Swapping residues in an antibody against an EthD family reductase

The target is an EthD family reductase from unclassified Halobacteriales, possibly one domain of it: MIKAVFHLDRKEGTDQSEFERYWQEDHAPIASEGVPGLLKYTISFPADVESAPFDGMAQLYFEDEAAAEEGLASEAMEEAVADVPNFADPDSVVDVVVEEHVQVDRT

The starting antibody Fv, with heavy chain (HC) and light chain (LC) each numbered sequentially: VH: QVQLVQSGAEVKKPGASVKVSCKASGYTFTTYNISWVRQAPGQGLEWMGWINPKSGRTNYAQKLQGRVTMTTDTSTSTAYMELRSLRSDDTAVYYCARFHQFKATGLDLWGRGTLVTVSS VL: DIQMTQSPSSVSASVGDRVTITCRASQGIGHFLAWYQQKPGKAPKLLIYAIDYLKSGVPSRFSGSGSGTDFTLTISSLQPEDFATYYCQQYRRGSQTFGGGTKVEIK

In silico complex, binder last:
Amino acid sequence: MIKAVFHLDRKEGTDQSEFERYWQEDHAPIASEGVPGLLKYTISFPADVESAPFDGMAQLYFEDEAAAEEGLASEAMEEAVADVPNFADPDSVVDVVVEEHVQVDRT
Amino acid sequence: QVQLVQSGAEVKKPGASVKVSCKASGYTFTTYNISWVRQAPGQGLEWMGWINPKSGRTNYAQKLQGRVTMTTDTSTSTAYMELRSLRSDDTAVYYCARFHQFKATGLDLWGRGTLVTVSS
Amino acid sequence: DIQMTQSPSSVSASVGDRVTITCRASQGIGHFLAWYQQKPGKAPKLLIYAIDYLKSGVPSRFSGSGSGTDFTLTISSLQPEDFATYYCQQYRRGSQTFGGGTKVEIK
Repeated sequence: MIKAVFHLDRKEGTDQSEFERYWQEDHAPIASEGVPGLLKYTISFPADVESAPFDGMAQLYFEDEAAAEEGLASEAMEEAVADVPNFADPDSVVDVVVEEHVQVDRT
Repeated sequence: QVQLVQSGAEVKKPGASVKVSCKASGYTFTTYNISWVRQAPGQGLEWMGWINPKSGRTNYAQKLQGRVTMTTDTSTSTAYMELRSLRSDDTAVYYCARFHQFKATGLDLWGRGTLVTVSS
Repeated sequence: DIQMTQSPSSVSASVGDRVTITCRASQGIGHFLAWYQQKPGKAPKLLIYAIDYLKSGVPSRFSGSGSGTDFTLTISSLQPEDFATYYCQQYRRGSQTFGGGTKVEIK
């Protein structure tokens, strides 16, 4: 399982609750509805934002590297990136593509 | 120390090809795409295309389709732009610049430029 | 490719003047709009990205605005070091086309 992992900071002057609301309600649908090959999309917020190194994190799941490359290069992904300045600082974005190795799953 | 270092000036005849290099240092080469921009004497900036060094994906300006090839060598952190079938109006300064695909921060670092002169 | 029409082509102005430069895209470009400053013999330098975000170190007298297809760079009080050529650029949909440039000259 391949994941694209993003973390970013809220737009200056925006409180954390509005940042979280906008991401989940207005921003996330762009990718969740349009990115090809996307298997799972999670958004995580720090339990203690004041001590965290970022304000929010996204994980986009793909079957393999080829699917991730196609999905991340898609028009829907470009639209998602274009929306980021509405709720987050574009310069704060950190991205990495990782290979997930599950050690345990008791869900 | 974060920089893009370009190859030196070149003089070419019409019909020849030119290959300009752009070596990145001070950052992880594969985290940014490389864009190529040229500027003819006394003229504005003209976007030529860009390349993603991780995937090799390119996007070329419509005007230059078929004449330009962009490549990278990740082992040397170097991008290349080759322009074929040169004409006198290809005389320009050729810049490389980087941009991050996901930050939407534009061309935040530029090389100093490479003068290419095409003359008989 | 998306065409960018920039106006005016030149401006004569004095130190302390307010300078406004406009840029129009041939189709909507979202937040993918940047402004660059170029001095003679030098590479361009990023001033503003994502319409209105100032690059670190850029003086607050520079501001960007606009939406859709119409965008503006404003210099609120022109300084001696601001005499240069300014370019807009769109970078939506993978292309990165530039406006024709605006030369700001001392009156």

All structures and binding effects here are predictions, not measurements, and may be mistaken.

The first candidate combines HC Arg57→Tyr, HC Lys103→Gly and LC Arg93→Leu. Arg57 grazes the target's Ala73, Lys103 rests against its Val93, and Arg93 lies along its Glu75 and Glu78, forming a salt bridge to Glu75. The candidate ranks far worse than the start and cannot be placed reliably on the target. Losing positive charge beside an acidic patch may hurt, but no single swap can be blamed.

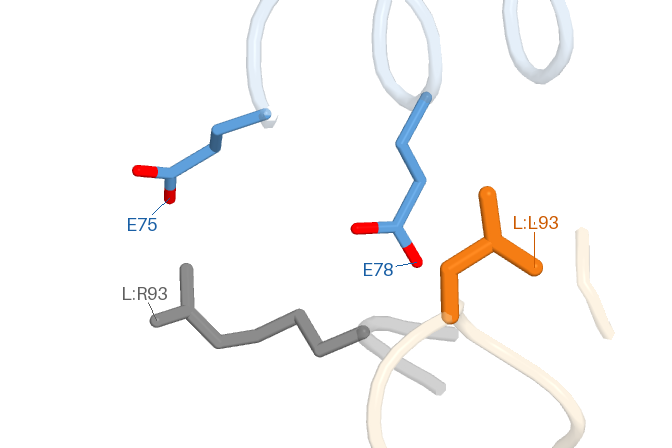
LC Arg93→Leu overlaid on the earlier pose near target Glu75 and Glu78, with the old side chain gray, the new one orange and target residues blue. Each close-up shows one of several predicted models, with close polar atoms joined by dashes; only those that persist from model to model count as bonds in the text.

Next comes LC Phe32→Arg, replacing a CDR-L1 ring that lies against Glu78, Val81 and Ala82 on a target helix. This ranks far worse, with no dependable binding geometry. Although arginine could in principle pair with Glu78, its charge probably suits the nonpolar valine and alanine poorly.

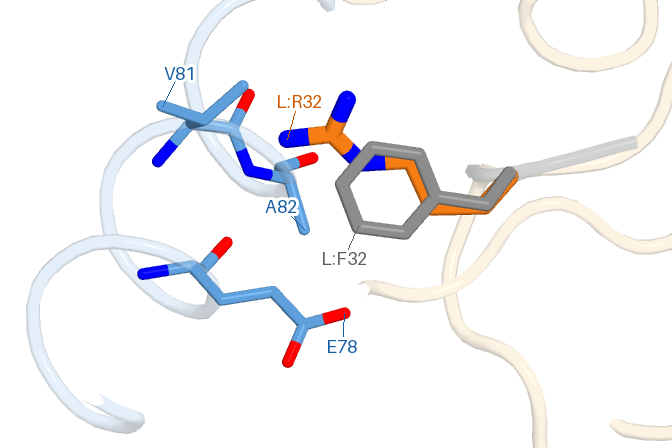
LC Phe32→Arg overlaid on the earlier pose beside target Glu78, Val81 and Ala82.

HC Gln101→Arg alters a CDR-H3 residue in light contact with the target's Leu72, Ala73 and Val81. The result ranks worse, and its placement is uncertain. A longer, charged side chain may be hard to accommodate among these nonpolar neighbors.

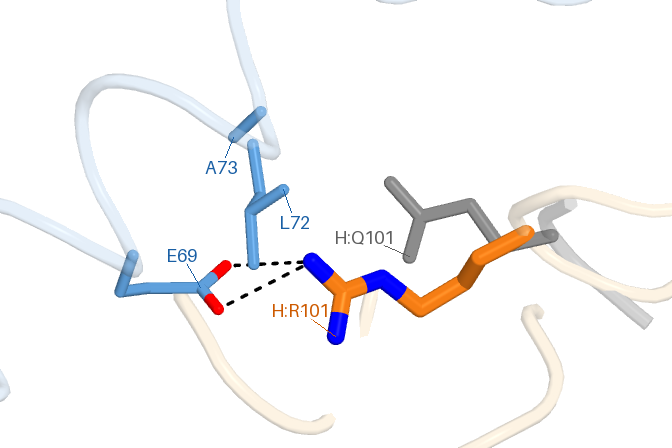
HC Gln101→Arg with target Glu69, Leu72 and Ala73.

Another candidate joins HC Arg57→Lys, LC Ile29→Val and LC His31→Asn. Arg57 only brushes the target's Ala73, Ile29 has no lasting contact, and His31 touches the target's Pro85 and hydrogen-bonds to its Asn86. Together they rank far better, and this becomes the working design. Asn31 keeps the histidine's contacts and adds a hydrogen bond to the backbone of target Ala82, while LC Tyr53 gains contact with target Lys11. Lys57 and Val29 make no consistent contact. The compact amide may fit the helix better, though its share of the gain is not isolated.

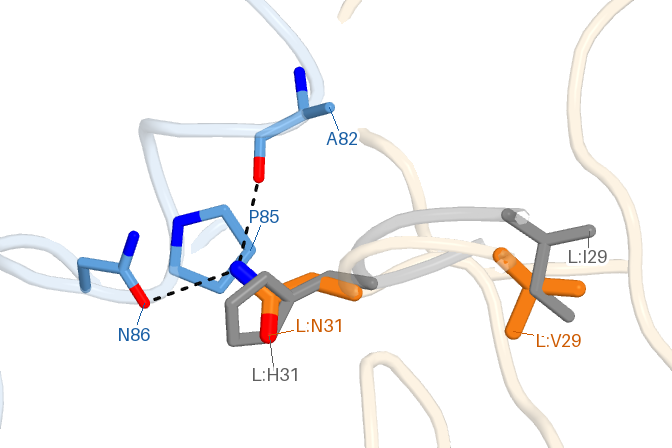
LC His31→Asn and Ile29→Val with target Ala82, Pro85 and Asn86.

LC Phe32→Leu puts a branched chain in place of the ring that covers target Glu78, Val81 and Ala82. It ranks about the same, so the working design keeps phenylalanine. Leucine retains only Ala82, and HC Gln101 loses a hydrogen bond to the backbone of target Leu72. Moderate nonpolar cover over Ala82 may be enough here.

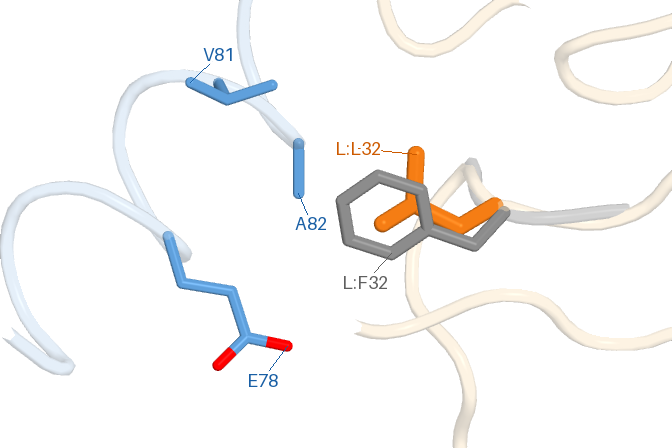
LC Phe32→Leu beside target Glu78, Val81 and Ala82.

With HC Lys103→Tyr, an aromatic ring replaces the flexible chain resting on target Val93. The candidate ranks far worse and yields no trustworthy pose. The ring may be too bulky, or the positive charge may matter near the target's Asp91 and Asp95.

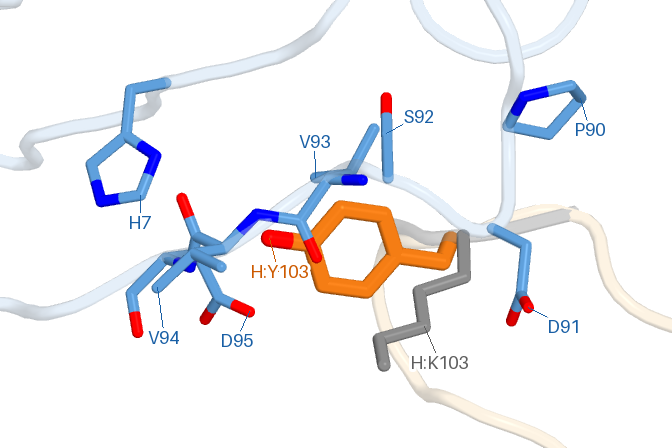
HC Lys103→Tyr overlaid on the earlier pose near target His7 and the stretch from Pro90 to Asp95.

LC Gly94→Lys adds a side chain at a CDR-L3 position with no regular target contact. This one ranks better and is carried forward. The lysine just reaches target Glu78, and LC Arg93 gains a hydrogen bond to the backbone of target Leu72, while LC Tyr49 and Tyr53 lose their contacts with target Asp89. Extra positive charge near the acidic helix could help, as could a less flexible loop.

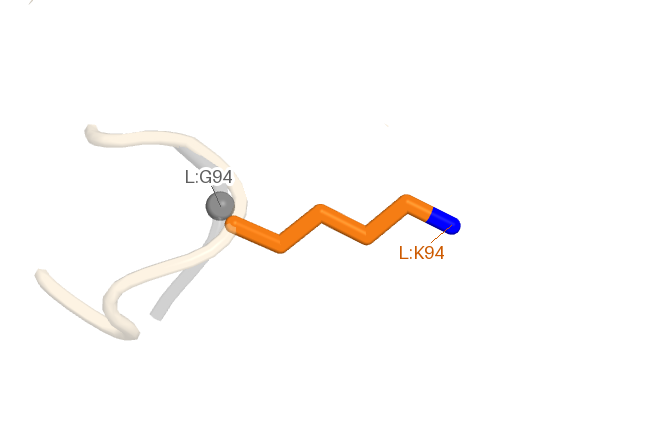
LC Gly94→Lys, with no target residue close enough to be drawn.

The next candidate carries HC Lys57→Ser, LC Phe32→Val and LC Tyr49→Gly. Lys57 has no persistent contact, Phe32 covers target Glu78, Val81 and Ala82, and the framework residue Tyr49 leans on target Pro90. The combination ranks worse. Val32 reaches only Ala82, while Ser57 and Gly49 hold no contact. Elsewhere, LC Tyr53 shifts from target Pro85 to Asp89, HC Thr105 loses target Asp91, and HC Ala104 meets target Val81. Removing two rings probably loosens the fit, but the swaps cannot be judged separately.

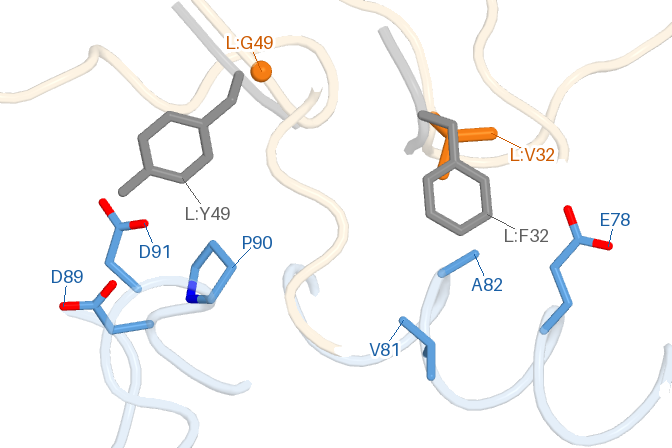
LC Phe32→Val and Tyr49→Gly with target Glu78, Val81, Ala82, Asp89, Pro90 and Asp91.

LC Phe32→Trp enlarges the ring facing target Glu78, Val81 and Ala82. It ranks far worse. Tryptophan keeps Val81 and Ala82 but not Glu78, and LC Arg93 loses its bond to the backbone of target Leu72, although LC Tyr49 and Tyr53 regain target Asp89. Since leucine is tolerated with less contact, excess bulk is a likelier cause than the missing Glu78 contact.

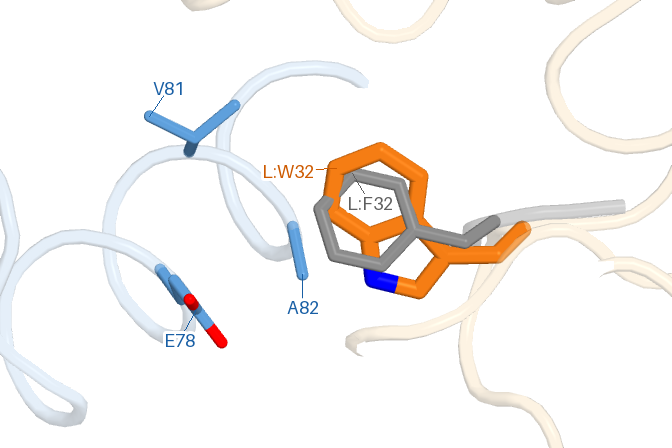
LC Phe32→Trp beside target Glu78, Val81 and Ala82.

HC Phe102→Met, LC Asn31→Met and LC Arg92→Asn arrive together. Phe102 nestles among the target's Phe6, Leu72, Met77 and Asp95, Asn31 hydrogen-bonds to its Ala82 backbone and Asn86, and Arg92 forms salt bridges with its Glu78 and Glu79. This candidate ranks far worse, and no reliable complex emerges. It gives up an aromatic ring, a hydrogen-bonding amide and a charge at once, and any of these losses could be responsible.

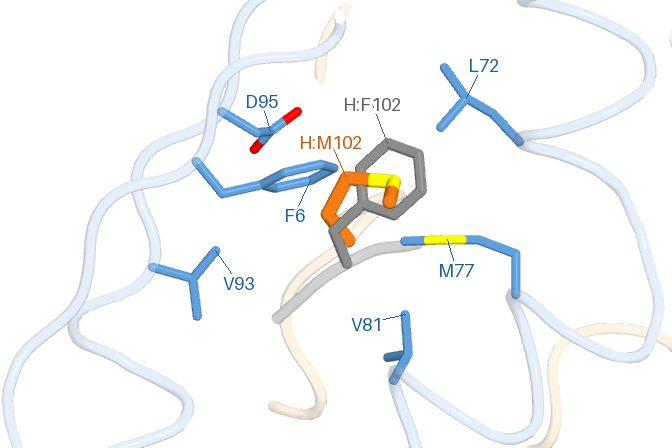
HC Phe102→Met among target Phe6, Leu72, Met77, Val81, Val93 and Asp95.

LC Tyr49→Leu changes only the framework ring that meets target Pro90. The design ranks far worse, with its position on the target unresolved. Flat aromatic rings stack well against proline, which branched leucine may be unable to imitate.

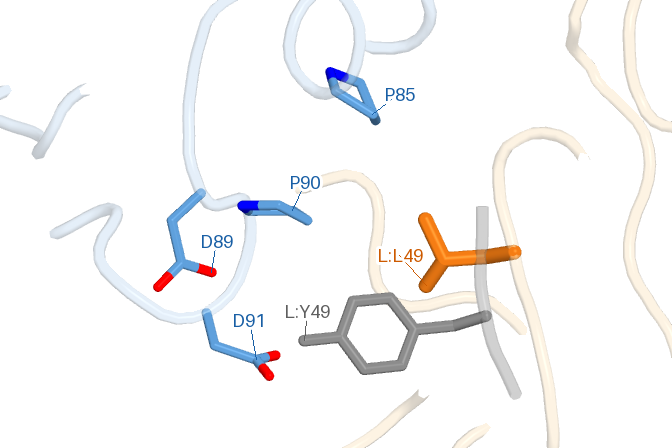
LC Tyr49→Leu near target Pro85, Asp89, Pro90 and Asp91.

A further candidate combines HC His100→Tyr, LC Asn31→Gln and LC Arg92→Trp. His100 hydrogen-bonds to target Asp95, Asn31 to the target's Ala82 backbone and Asn86, and Arg92 pairs with target Glu78 and Glu79. It ranks far worse and has no credible pose. Larger side chains may disrupt these polar pairings, though their separate effects are unknown.

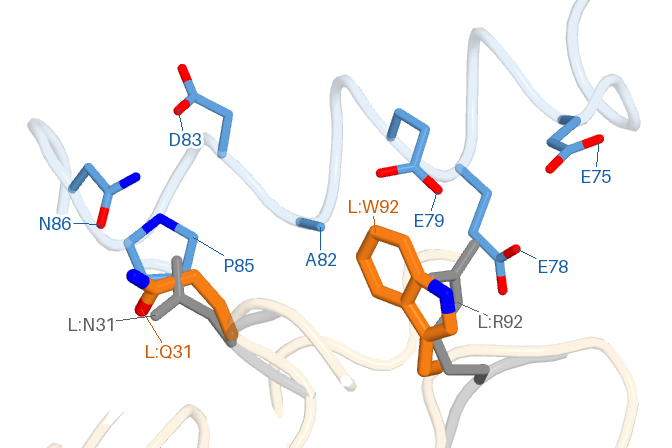
LC Asn31→Gln and Arg92→Trp overlaid on the earlier pose near target Glu75, Glu78, Glu79, Ala82, Asp83, Pro85 and Asn86.

LC Arg92→Asn now appears alone, replacing the salt-bridge partner of target Glu78 and Glu79. It ranks far worse. The short, neutral asparagine holds no target contact, and LC Phe32 loses Glu78, while LC Tyr53 picks up target Asp89. Reach and positive charge both seem to matter here, and this swap could by itself account for the poor showing of the earlier combination containing it.

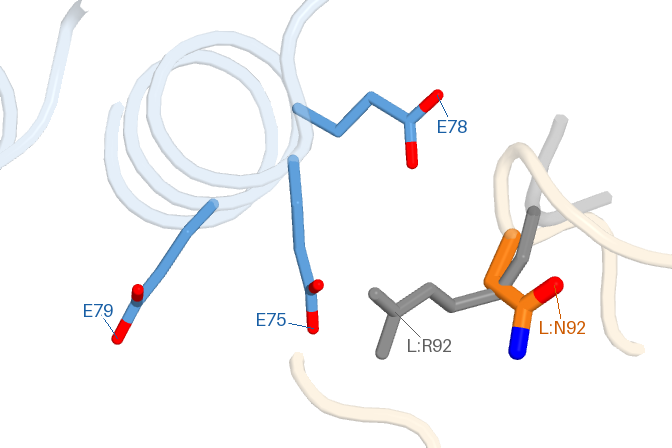
LC Arg92→Asn with target Glu75, Glu78 and Glu79.

LC Tyr53→Glu replaces a CDR-L2 residue that touches the target's Pro85 and Pro90 and hydrogen-bonds to the backbone at its Pro85 and Ala88. The candidate ranks far worse, and its docking is uncertain. Glutamate offers the prolines no ring, cannot donate a hydrogen bond when charged, and is probably repelled by target Asp89.

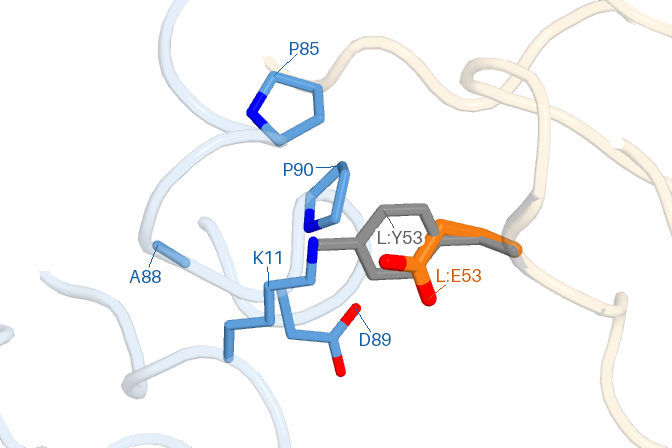
LC Tyr53→Glu overlaid on the earlier pose near target Lys11, Pro85, Ala88, Asp89 and Pro90.

HC Asn33→Phe changes a CDR-H1 residue with no sustained target contact. It ranks better and joins the working design. Phenylalanine makes no sustained contact either, and LC Arg93 loses its bond to the backbone of target Leu72, so the contacts do not explain the gain. The ring might support the neighboring loops.

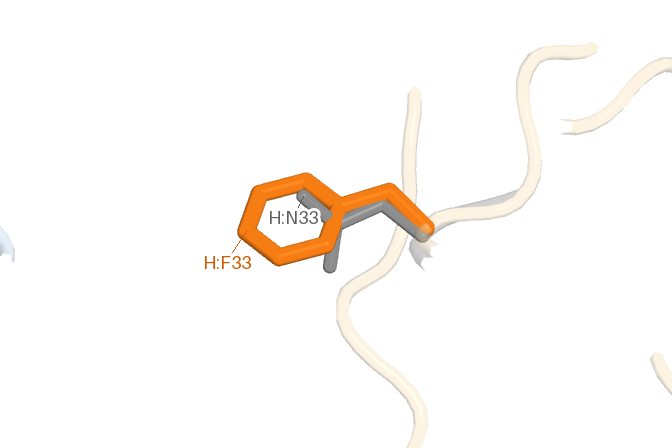
HC Asn33→Phe, with no target residue near enough to be shown.

LC Phe32→Leu returns on this updated background, where the ring still meets target Glu78, Val81 and Ala82. Again it ranks about the same, and phenylalanine stays. Leucine touches only Ala82, and LC Arg93 loses a salt bridge to target Glu78. The repeat supports the idea that this site needs moderate nonpolar bulk more than aromaticity.

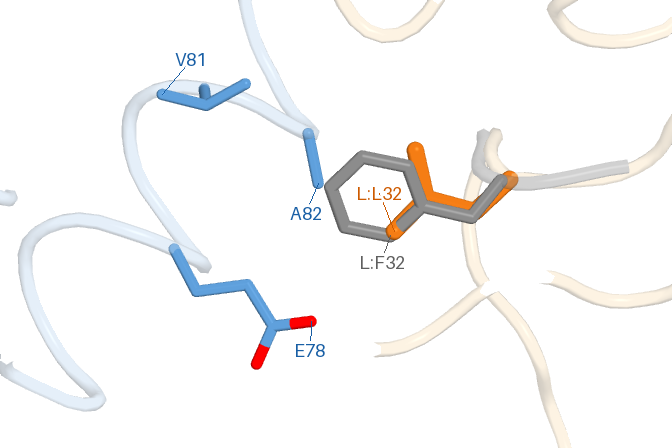
LC Phe32→Leu next to target Glu78, Val81 and Ala82.

HC Leu107→Phe alters a CDR-H3 residue that makes no regular contact with the target. The candidate ranks better and becomes the working design. The new ring also stays off the target, but HC Ser55 regains a hydrogen bond to target Glu69. An indirect effect on how the loops sit is plausible, though unproven.

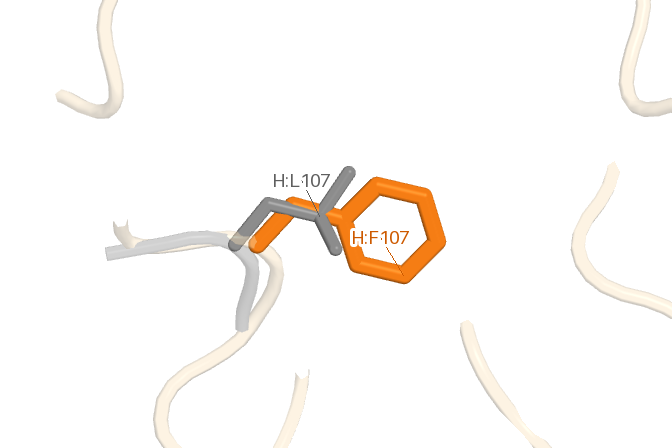
HC Leu107→Phe, with no target residue within drawing range.

LC Phe32→Tyr adds a hydroxyl to the ring against target Glu78, Val81 and Ala82. This ranks worse and is not kept. Tyrosine hydrogen-bonds to the Glu78 backbone and still touches Glu78 and Ala82, but loses Val81. The added length and polarity may shift the ring, at a cost the new bond does not repay.

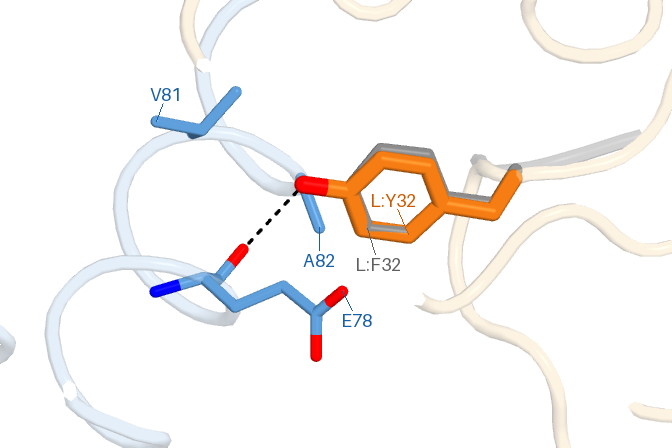
LC Phe32→Tyr beside target Glu78, Val81 and Ala82.

The best design overall carries HC Asn33→Phe, Arg57→Lys and Leu107→Phe with LC Ile29→Val, His31→Asn and Gly94→Lys. It ranks far better than the start, and its interface is predicted with confidence.

Its sequence is: VH: QVQLVQSGAEVKKPGASVKVSCKASGYTFTTYFISWVRQAPGQGLEWMGWINPKSGKTNYAQKLQGRVTMTTDTSTSTAYMELRSLRSDDTAVYYCARFHQFKATGFDLWGRGTLVTVSS VL: DIQMTQSPSSVSASVGDRVTITCRASQGVGNFLAWYQQKPGKAPKLLIYAIDYLKSGVPSRFSGSGSGTDFTLTISSLQPEDFATYYCQQYRRKSQTFGGGTKVEIK

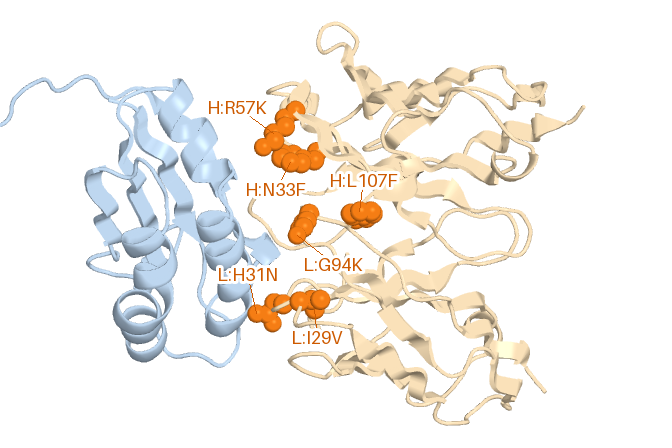
The final complex, with the target pale blue, the binder pale orange and side chains that differ from the start as orange spheres.

The predictions favor a binder that meets this target's acidic helix with long, positive side chains. LC Arg92 and Arg93 pair with target Glu78, with the clearest evidence for Arg92, and Lys94 is favored beside them. The target's Pro85 and Pro90 appear to want aromatic partners, supplied by LC Tyr53 and Tyr49. Target Val81 and Ala82 suit a medium-sized nonpolar residue at LC position 32, either phenylalanine or leucine, with the compact LC Asn31 hydrogen-bonding alongside.

On the HC, the favored design keeps Gln101 at the backbone of target Leu72 and Lys103 against target Val93. Phe102 sits among target Phe6, Leu72 and Met77, and His100 bonds to target Asp95, although neither is tested alone. Phenylalanines at HC positions 33 and 107 help the ranking without steady target contact.

The predictions argue against removing the charge at LC position 92, replacing LC Tyr49 with leucine or Tyr53 with an acid, and putting arginine at HC position 101 or tyrosine at 103. At LC position 32 they disfavor larger or more polar side chains, even one that adds a hydrogen bond.